The binder in this walk-through covers a patch of its target where short β-strands meet the loops that join them. The patch is mixed: small and greasy side chains (alanine, valine, proline) form its floor, while arginines, a lysine and a few acidic residues stand around them. A good partner has to suit both the greasy and the charged parts.

The target is a FlgD/Vpr Ig-like domain-containing protein from an unclassified bacterium, and the sequence shown may be only one domain of it. The binder is an antibody Fv, with a heavy chain variable domain (HC) and a light chain variable domain (LC). Every structure here is a model, and every verdict on binding is a computed forecast, not a laboratory measurement.

Target: MDVSGLSGVSTPAVRSLDLTLAPNPANPRVVISWNLPQAGHLQTDVFDLAGRRVDRLVDGYREAGPGAVAWNGKDASGRAMSSGVYLVRVESAGLSENRSVTLVR

Starting binder: VH: QVQLVQSGAEVKKPGASVKLSCKASGFTITDYFISWVRQAPGQGLEWMGEINPEDDYINYAQKFQGRVTITADTSTSTAYMELSSLRSEDTAVYYCARDPIETKKEPRPKGGPYFDSWGQGTLVTVSS VL: DIQMTQSPSSLSASVGDKVTITCHASQGISKNLAWYQQKPGKAPKPLIYAASYLASGVPSRFSGGGSGADYTLTISSLQPEDFATYYCQQLFLPPYTFGQGTKVEIK

Residues are numbered sequentially along each chain, so the numbers do not follow an antibody numbering scheme. In the starting model, the HC's third loop (CDR-H3) lies along the target strand that holds Ala68, Val69 and Ala70. The HC's first two loops sit near the target's Arg29 and Asn72, and the LC covers the target's Pro66, Ala22 and Pro23. Each variant below changes one residue of the best design so far.

The first variant puts aspartate in place of HC Glu102, in CDR-H3. The modelled interface deteriorates, and the starting design stays the best so far. HC Glu102 forms a salt bridge with the target's Arg62, rests against Trp34, Ala68 and Val69, and shares backbone hydrogen bonds with Ala68 and Ala70. Aspartate keeps the salt bridge but loses Trp34, the side-chain contact with Ala68 and the backbone bond to Ala70. It carries the same charge on a shorter side chain, which probably costs it some reach.

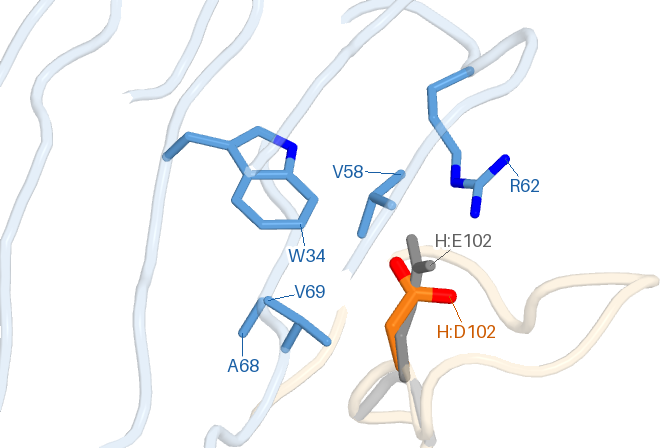
Close-up of aspartate (orange) in place of HC Glu102 (gray), with the target's Trp34, Val58, Arg62, Ala68 and Val69 in blue. Each close-up shows one of several predicted models, with close polar atoms joined by dashes; the text goes by what most predictions agree on, which may be fewer bonds.

Next comes isoleucine in place of LC Ser30, in CDR-L1. The modelled interface deteriorates badly, and the change is dropped. The serine only grazes the target's Thr20, whereas the isoleucine lies firmly against it, and HC Gly111 even gains a backbone hydrogen bond with the target's Pro66. More contact therefore does not mean a better prediction here. One possible reason is that a greasy side chain is a poor match for a polar threonine.

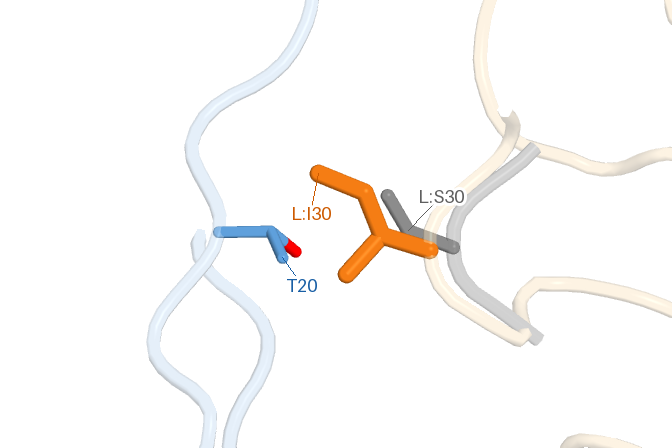
Close-up of isoleucine in place of LC Ser30, with the target's Thr20.

Another variant has phenylalanine in place of HC Lys104, in CDR-H3. This too makes the modelled interface much worse, so the lysine stays. Both side chains make only a slight contact with the target's Leu57, so the contacts alone do not explain the size of the drop. The clearest chemical difference is the lost positive charge, which may matter because the target's acidic Asp55 is close by.

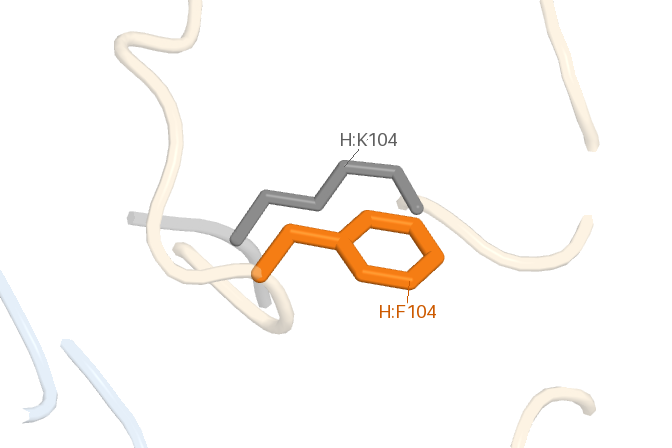
Close-up of phenylalanine in place of HC Lys104, with no target residue close enough to be drawn.

Arginine in place of HC Gly111 changes a CDR-H3 position that has no side chain at all. The modelled interface deteriorates, and the glycine is kept. HC Gly111 lightly touches the target's Pro66, Gly67 and Ala68. The arginine side chain instead hydrogen-bonds to the backbone of the target's Ala64. Elsewhere in the loop, HC Lys104 reaches the target's Asp55, while HC Pro107 (through its backbone) and HC Pro109 both meet Arg62; HC Lys110 lets go of Glu63. These gains do not explain the poorer result, though a large side chain may simply be hard to fit where there was none.

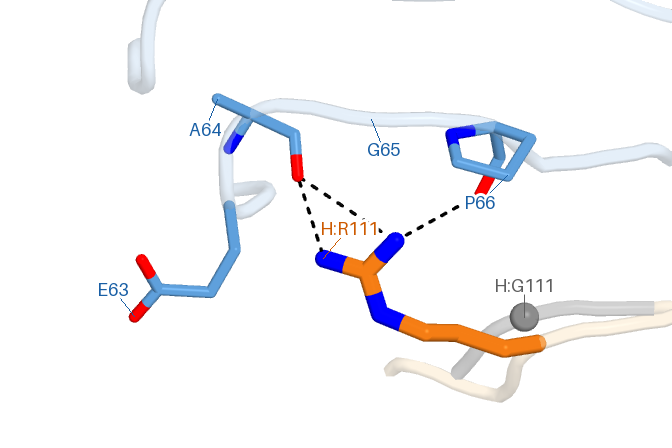
Close-up of arginine in place of HC Gly111, with the target's Glu63, Ala64, Gly65 and Pro66.

The next variant returns to HC Glu102, this time with valine in its place. The modelled interface falls apart to a large degree, and the glutamate remains. Valine keeps only faint contact with the target's Ala68, Val69 and Ala70; the salt bridge to Arg62 and both backbone hydrogen bonds are gone. LC Tyr53 also loses its contact with the target's Gly65, although HC Lys104 picks up Asp55. An uncharged side chain cannot answer the target's arginine, which is a likely part of the loss.

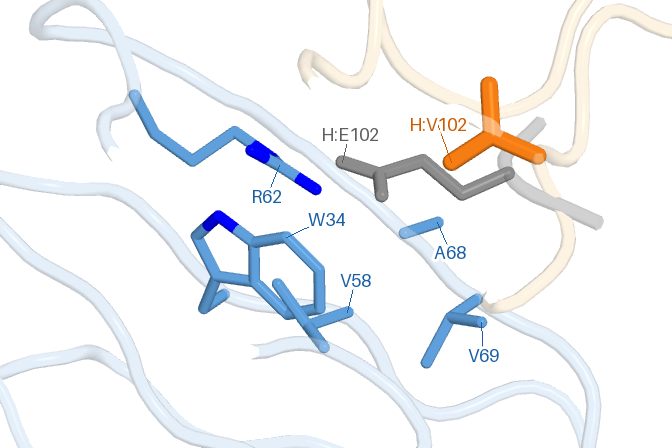
Close-up of valine in place of HC Glu102, with the target's Trp34, Val58, Arg62, Ala68 and Val69.

On the light chain, tryptophan in place of LC Tyr49 alters a framework residue next to CDR-L2. The modelled interface deteriorates, and the best design so far is unchanged. Both aromatic rings rest on the target's Pro66, so the listed contact is the same before and after and does not explain the result. Tryptophan is the bulkier of the two, and may fit less comfortably.

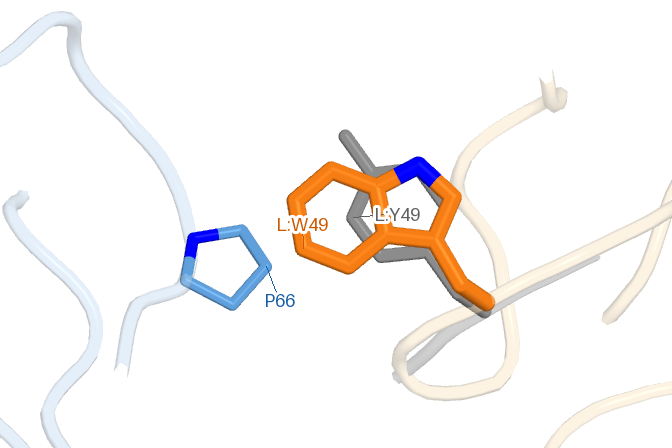
Close-up of tryptophan in place of LC Tyr49, with the target's Pro66.

Lysine in place of LC Tyr96 is a change in CDR-L3. Again the modelled interface gets worse, and the tyrosine is retained. Neither residue holds a lasting contact with the target in these models, and the only listed difference is that HC Lys110 loses its contact with the target's Glu63. The contacts leave the cause open; swapping an aromatic ring for a flexible charged chain may be unwelcome at this position.

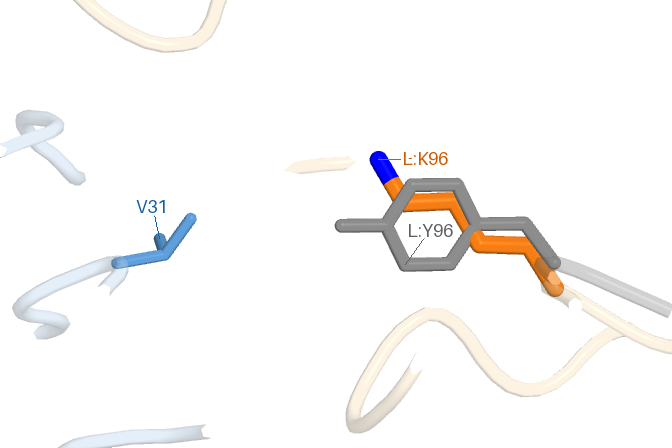
Close-up of lysine in place of LC Tyr96, with the target's Val31.

Isoleucine in place of HC Lys104 tests a second uncharged side chain at that CDR-H3 position. The modelled interface deteriorates, though less severely than with phenylalanine, and the lysine is kept. The light touch on the target's Leu57 disappears, and HC Lys110 loses Glu63. Both replacements remove the positive charge, and both fare worse, which fits the idea that the charge is useful near the target's Asp55.

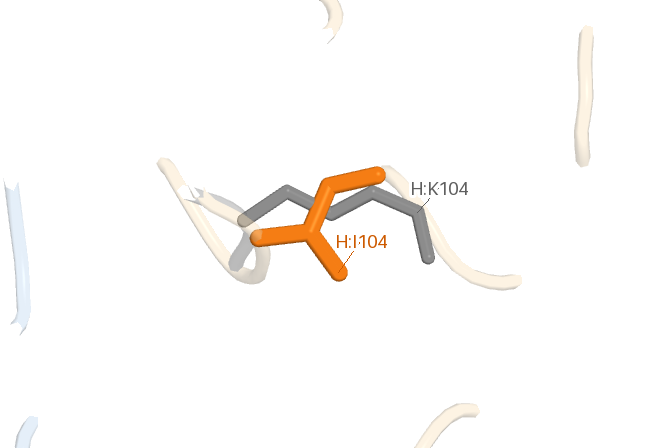
Close-up of isoleucine in place of HC Lys104, with no target residue close enough to be drawn.

In CDR-H2, the variant to consider is arginine in place of HC Tyr57. The modelled interface deteriorates sharply, and the change is not carried forward. HC Tyr57 lays its ring against the target's Arg29. With arginine there, the model no longer settles on a trustworthy arrangement, so no new contacts can be read. Two positive charges facing each other repel, which is a plausible reason.

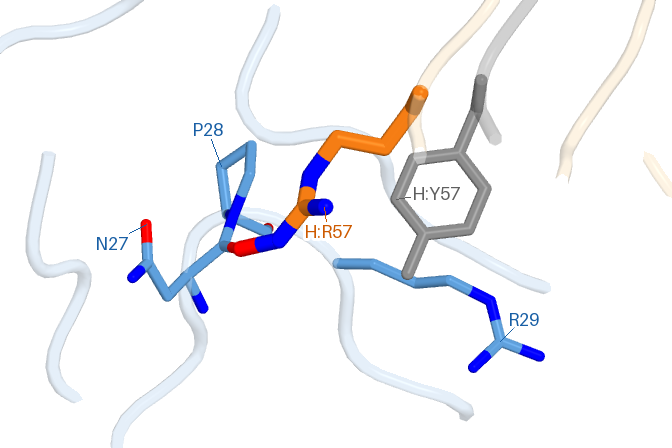
Close-up of arginine in place of HC Tyr57, with the target's Asn27, Pro28 and Arg29.

Aspartate in place of LC Tyr53 makes a similar swap of ring for charge, now in CDR-L2. The outcome is a much poorer modelled interface, and the tyrosine stays. LC Tyr53 hydrogen-bonds to the target's Asn35 and covers Gly65 and Pro66. The variant gives no dependable placement on the target, so its own contacts are unknown. A small charged side chain cannot replace an aromatic surface over proline, which probably accounts for some of the loss.

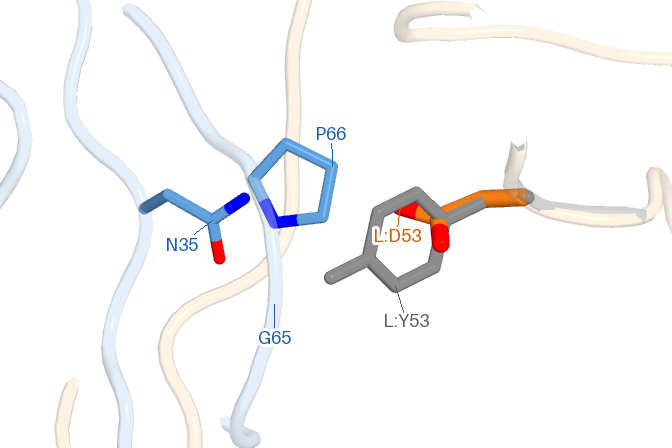
Aspartate in place of LC Tyr53, laid onto the earlier design's pose, with the target's Asn35, Gly65 and Pro66.

Glycine in place of HC Glu102 removes the side chain altogether. The modelled interface deteriorates, yet not as heavily as with valine, and the glutamate is kept. The backbone hydrogen bond with the target's Ala68 survives, while the salt bridge to Arg62 and the contacts with Trp34 and Val69 vanish. LC Tyr53 again loses Gly65. With no side chain, glycine has nothing to offer the arginine, and that is the simplest reading.

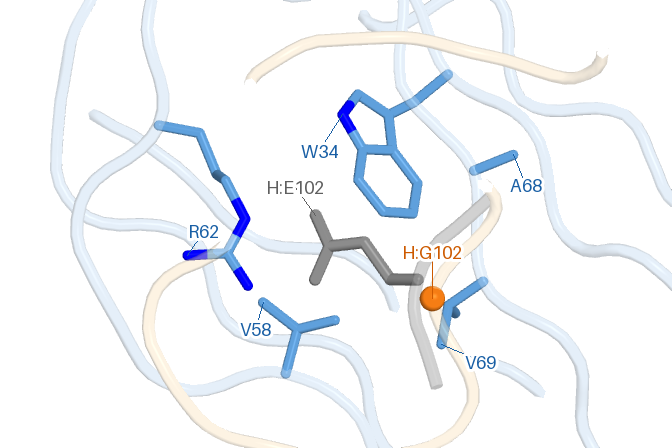
Close-up of glycine in place of HC Glu102, with the target's Trp34, Val58, Arg62, Ala68 and Val69.

Valine in place of LC Phe92 keeps CDR-L3 greasy at this point but makes it smaller. The modelled interface is far worse for it, and the phenylalanine remains. LC Phe92 sits squarely against the target's Ala22; valine only brushes Ala22 and Pro23. The likely reason is size, since valine has too little surface to cover the same ground.

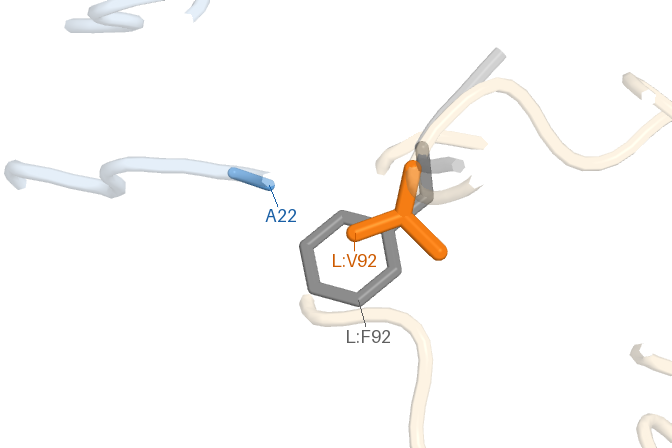
Close-up of valine in place of LC Phe92, with the target's Ala22.

Tyrosine in place of HC Glu102 puts a large aromatic residue at the CDR-H3 position already seen with aspartate, valine and glycine. The modelled interface deteriorates severely, and the best design so far stands. No reliable arrangement emerges, so the fate of each former contact cannot be traced. Like valine, tyrosine lacks the negative charge that pairs with the target's Arg62, and this probably contributes.

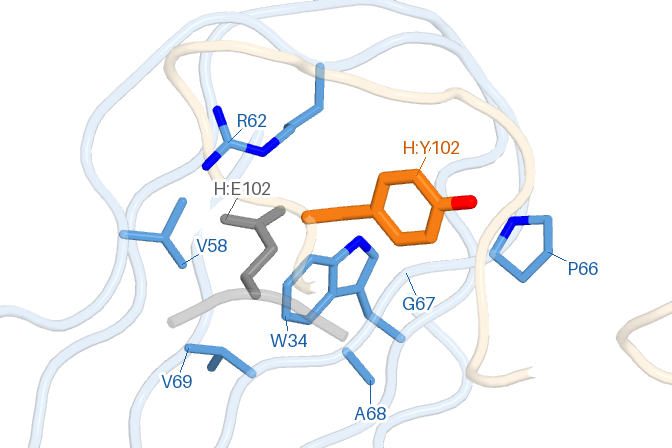
Tyrosine in place of HC Glu102, laid onto the earlier design's pose, with the target's Trp34, Val58, Arg62, Pro66, Gly67, Ala68 and Val69.

Asparagine in place of HC Asp55, in CDR-H2, is nearly a same-size swap. Even so, the modelled interface deteriorates greatly, and the aspartate is kept. HC Asp55 hydrogen-bonds to the target's Asn72, and the variant has no dependable pose to compare. Asparagine can also form hydrogen bonds, so the missing negative charge is the more likely issue, with the target's basic Arg29 and Lys74 in the neighbourhood.

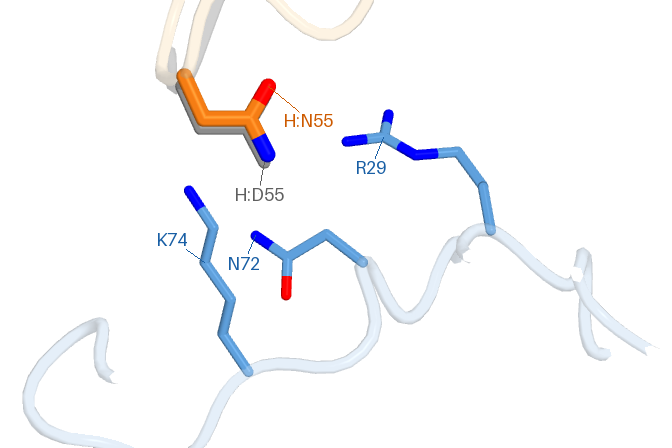
Asparagine in place of HC Asp55, laid onto the earlier design's pose, with the target's Arg29, Asn72 and Lys74.

Asparagine in place of HC Lys105 changes the tip region of CDR-H3. The modelled interface holds about level, so the best design so far is left as it was. Neither side chain keeps a lasting contact with the target, which fits the flat result. The neighbouring HC Lys104 does reach the target's Asp55 in this model, without a visible benefit overall.

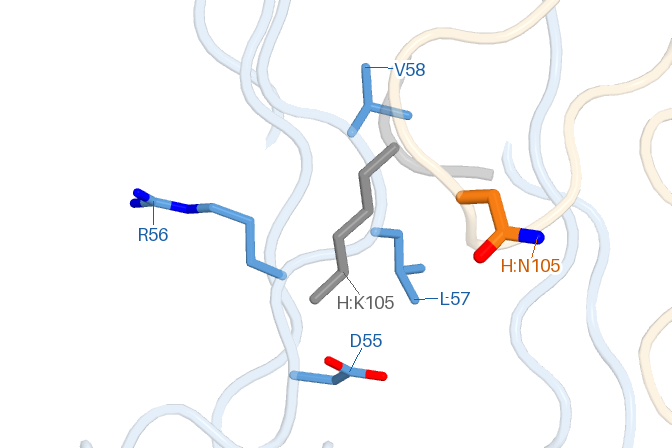
Close-up of asparagine in place of HC Lys105, with the target's Asp55, Arg56, Leu57 and Val58.

Isoleucine in place of HC Pro113 lies toward the end of CDR-H3. The modelled interface improves, and this variant becomes the best design so far. HC Pro113 only skims the target's Ala68, whereas isoleucine rests fully against it. HC Lys104 reaches Asp55, and the backbones of HC Arg108 and HC Pro109 hydrogen-bond to the target's Arg62 and Glu63. There are costs: HC Phe33 loses Ala70, HC Asp55 loses its bond to Asn72, and HC Ile101 loses Ala68. A greasy side chain against a greasy alanine is a sensible match, and may be part of the gain.

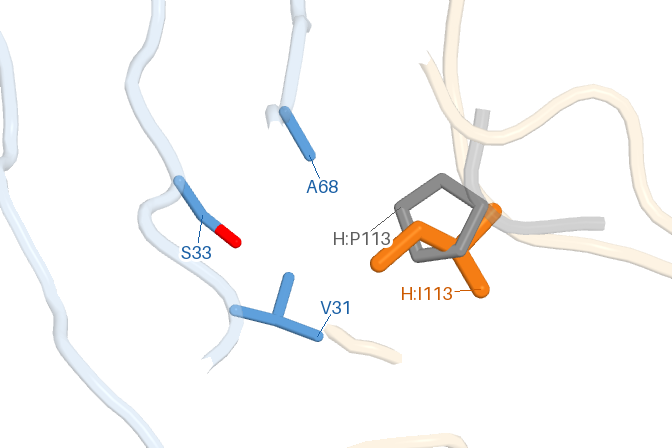
Close-up of isoleucine in place of HC Pro113, with the target's Val31, Ser33 and Ala68.

Built on that new best, the next variant has isoleucine in place of HC Gly111. The modelled interface deteriorates drastically, and the glycine stays. HC Gly111 lightly touches the target's Pro66 and Gly67, and with isoleucine the model finds no convincing placement. Arginine also did worse here, so two quite different side chains both fail to help; a likely common factor is bulk where glycine leaves space.

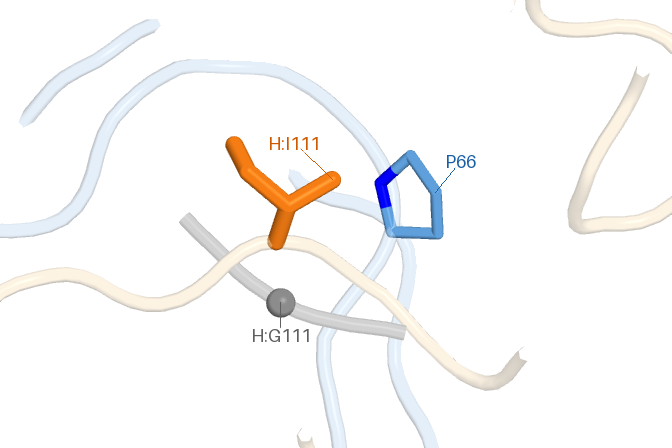
Close-up of isoleucine in place of HC Gly111, with the target's Pro66.

Histidine in place of HC Asn52 is a change in CDR-H2. The modelled interface improves, and the variant takes over as the best design so far. The histidine itself makes no lasting contact with the target, while the asparagine had grazed Arg29. The visible gains lie with its neighbours: HC Phe33 regains Ala70, and HC Asp55 regains its hydrogen bond to Asn72 and now rests against it as well. The backbone bond from HC Arg108 to Arg62 is lost. The effect looks indirect, and the contacts do not show how histidine brings it about.

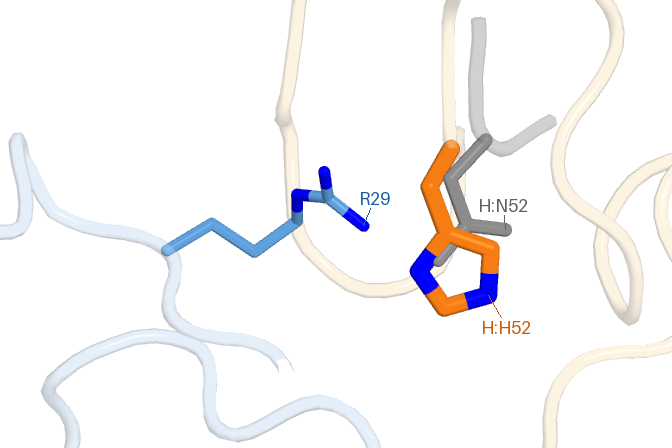
Close-up of histidine in place of HC Asn52, with the target's Arg29.

That variant is the best design overall. It carries two changes from the start, isoleucine at HC 113 and histidine at HC 52, and its modelled interface is far better than the starting one.

Final binder: VH: QVQLVQSGAEVKKPGASVKLSCKASGFTITDYFISWVRQAPGQGLEWMGEIHPEDDYINYAQKFQGRVTITADTSTSTAYMELSSLRSEDTAVYYCARDPIETKKEPRPKGGIYFDSWGQGTLVTVSS VL: DIQMTQSPSSLSASVGDKVTITCHASQGISKNLAWYQQKPGKAPKPLIYAASYLASGVPSRFSGGGSGADYTLTISSLQPEDFATYYCQQLFLPPYTFGQGTKVEIK

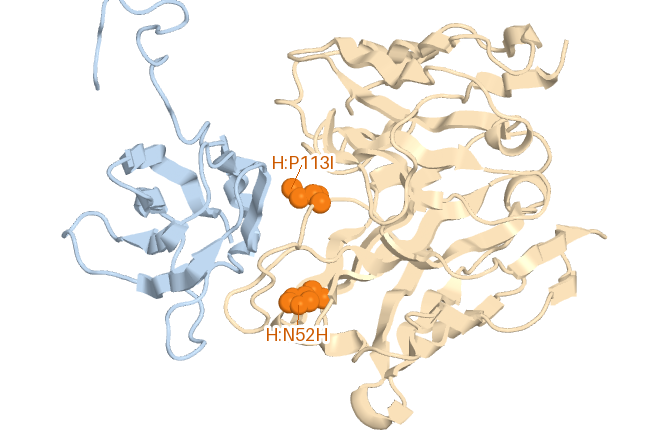
The whole final complex, with the target in pale blue, the binder in pale orange, and the changed side chains at HC 52 and HC 113 as orange spheres.

What the predictions favor for this target begins with an acid facing its Arg62. At HC 102, glutamate outperforms aspartate, glycine, valine and tyrosine, so both the charge and the length seem to count. Nearby, the greasy strand around Ala68 welcomes isoleucine at HC 113, while HC 111 is best left as glycine. At HC 104, lysine is preferred to phenylalanine and isoleucine, and in the final model it forms a salt bridge with the target's Asp55. HC 105 seems tolerant, at least of asparagine.

Around the target's Arg29, the predictions favor tyrosine at HC 57 and disfavor a second arginine. In the final model, HC Glu50 forms a salt bridge with Arg29 and LC Tyr96 hydrogen-bonds to it; lysine at LC 96 did worse, but HC Glu50 was never varied. Aspartate suits HC 55, beside Asn72, better than asparagine does. Histidine at HC 52 helps for reasons that remain open.

The light chain's part is mostly aromatic. Tyrosine at LC 49 and LC 53 serves the surface around Pro66, and phenylalanine at LC 92 covers Ala22; the replacements tried, whether larger, smaller or charged, all lowered the prediction. At LC 30, beside Thr20, small and polar serine is preferred to isoleucine. HC Phe33, HC Ile101, LC Ala50 and LC Leu93 also touch the target, but no variant tests them.

The things to avoid, then, are positive charge against Arg29, loss of the acid opposite Arg62, bulk at HC 111, and trimming the light chain's aromatic rings. Added contact is not a reliable guide by itself, since several variants gained contacts and were still predicted to bind less well.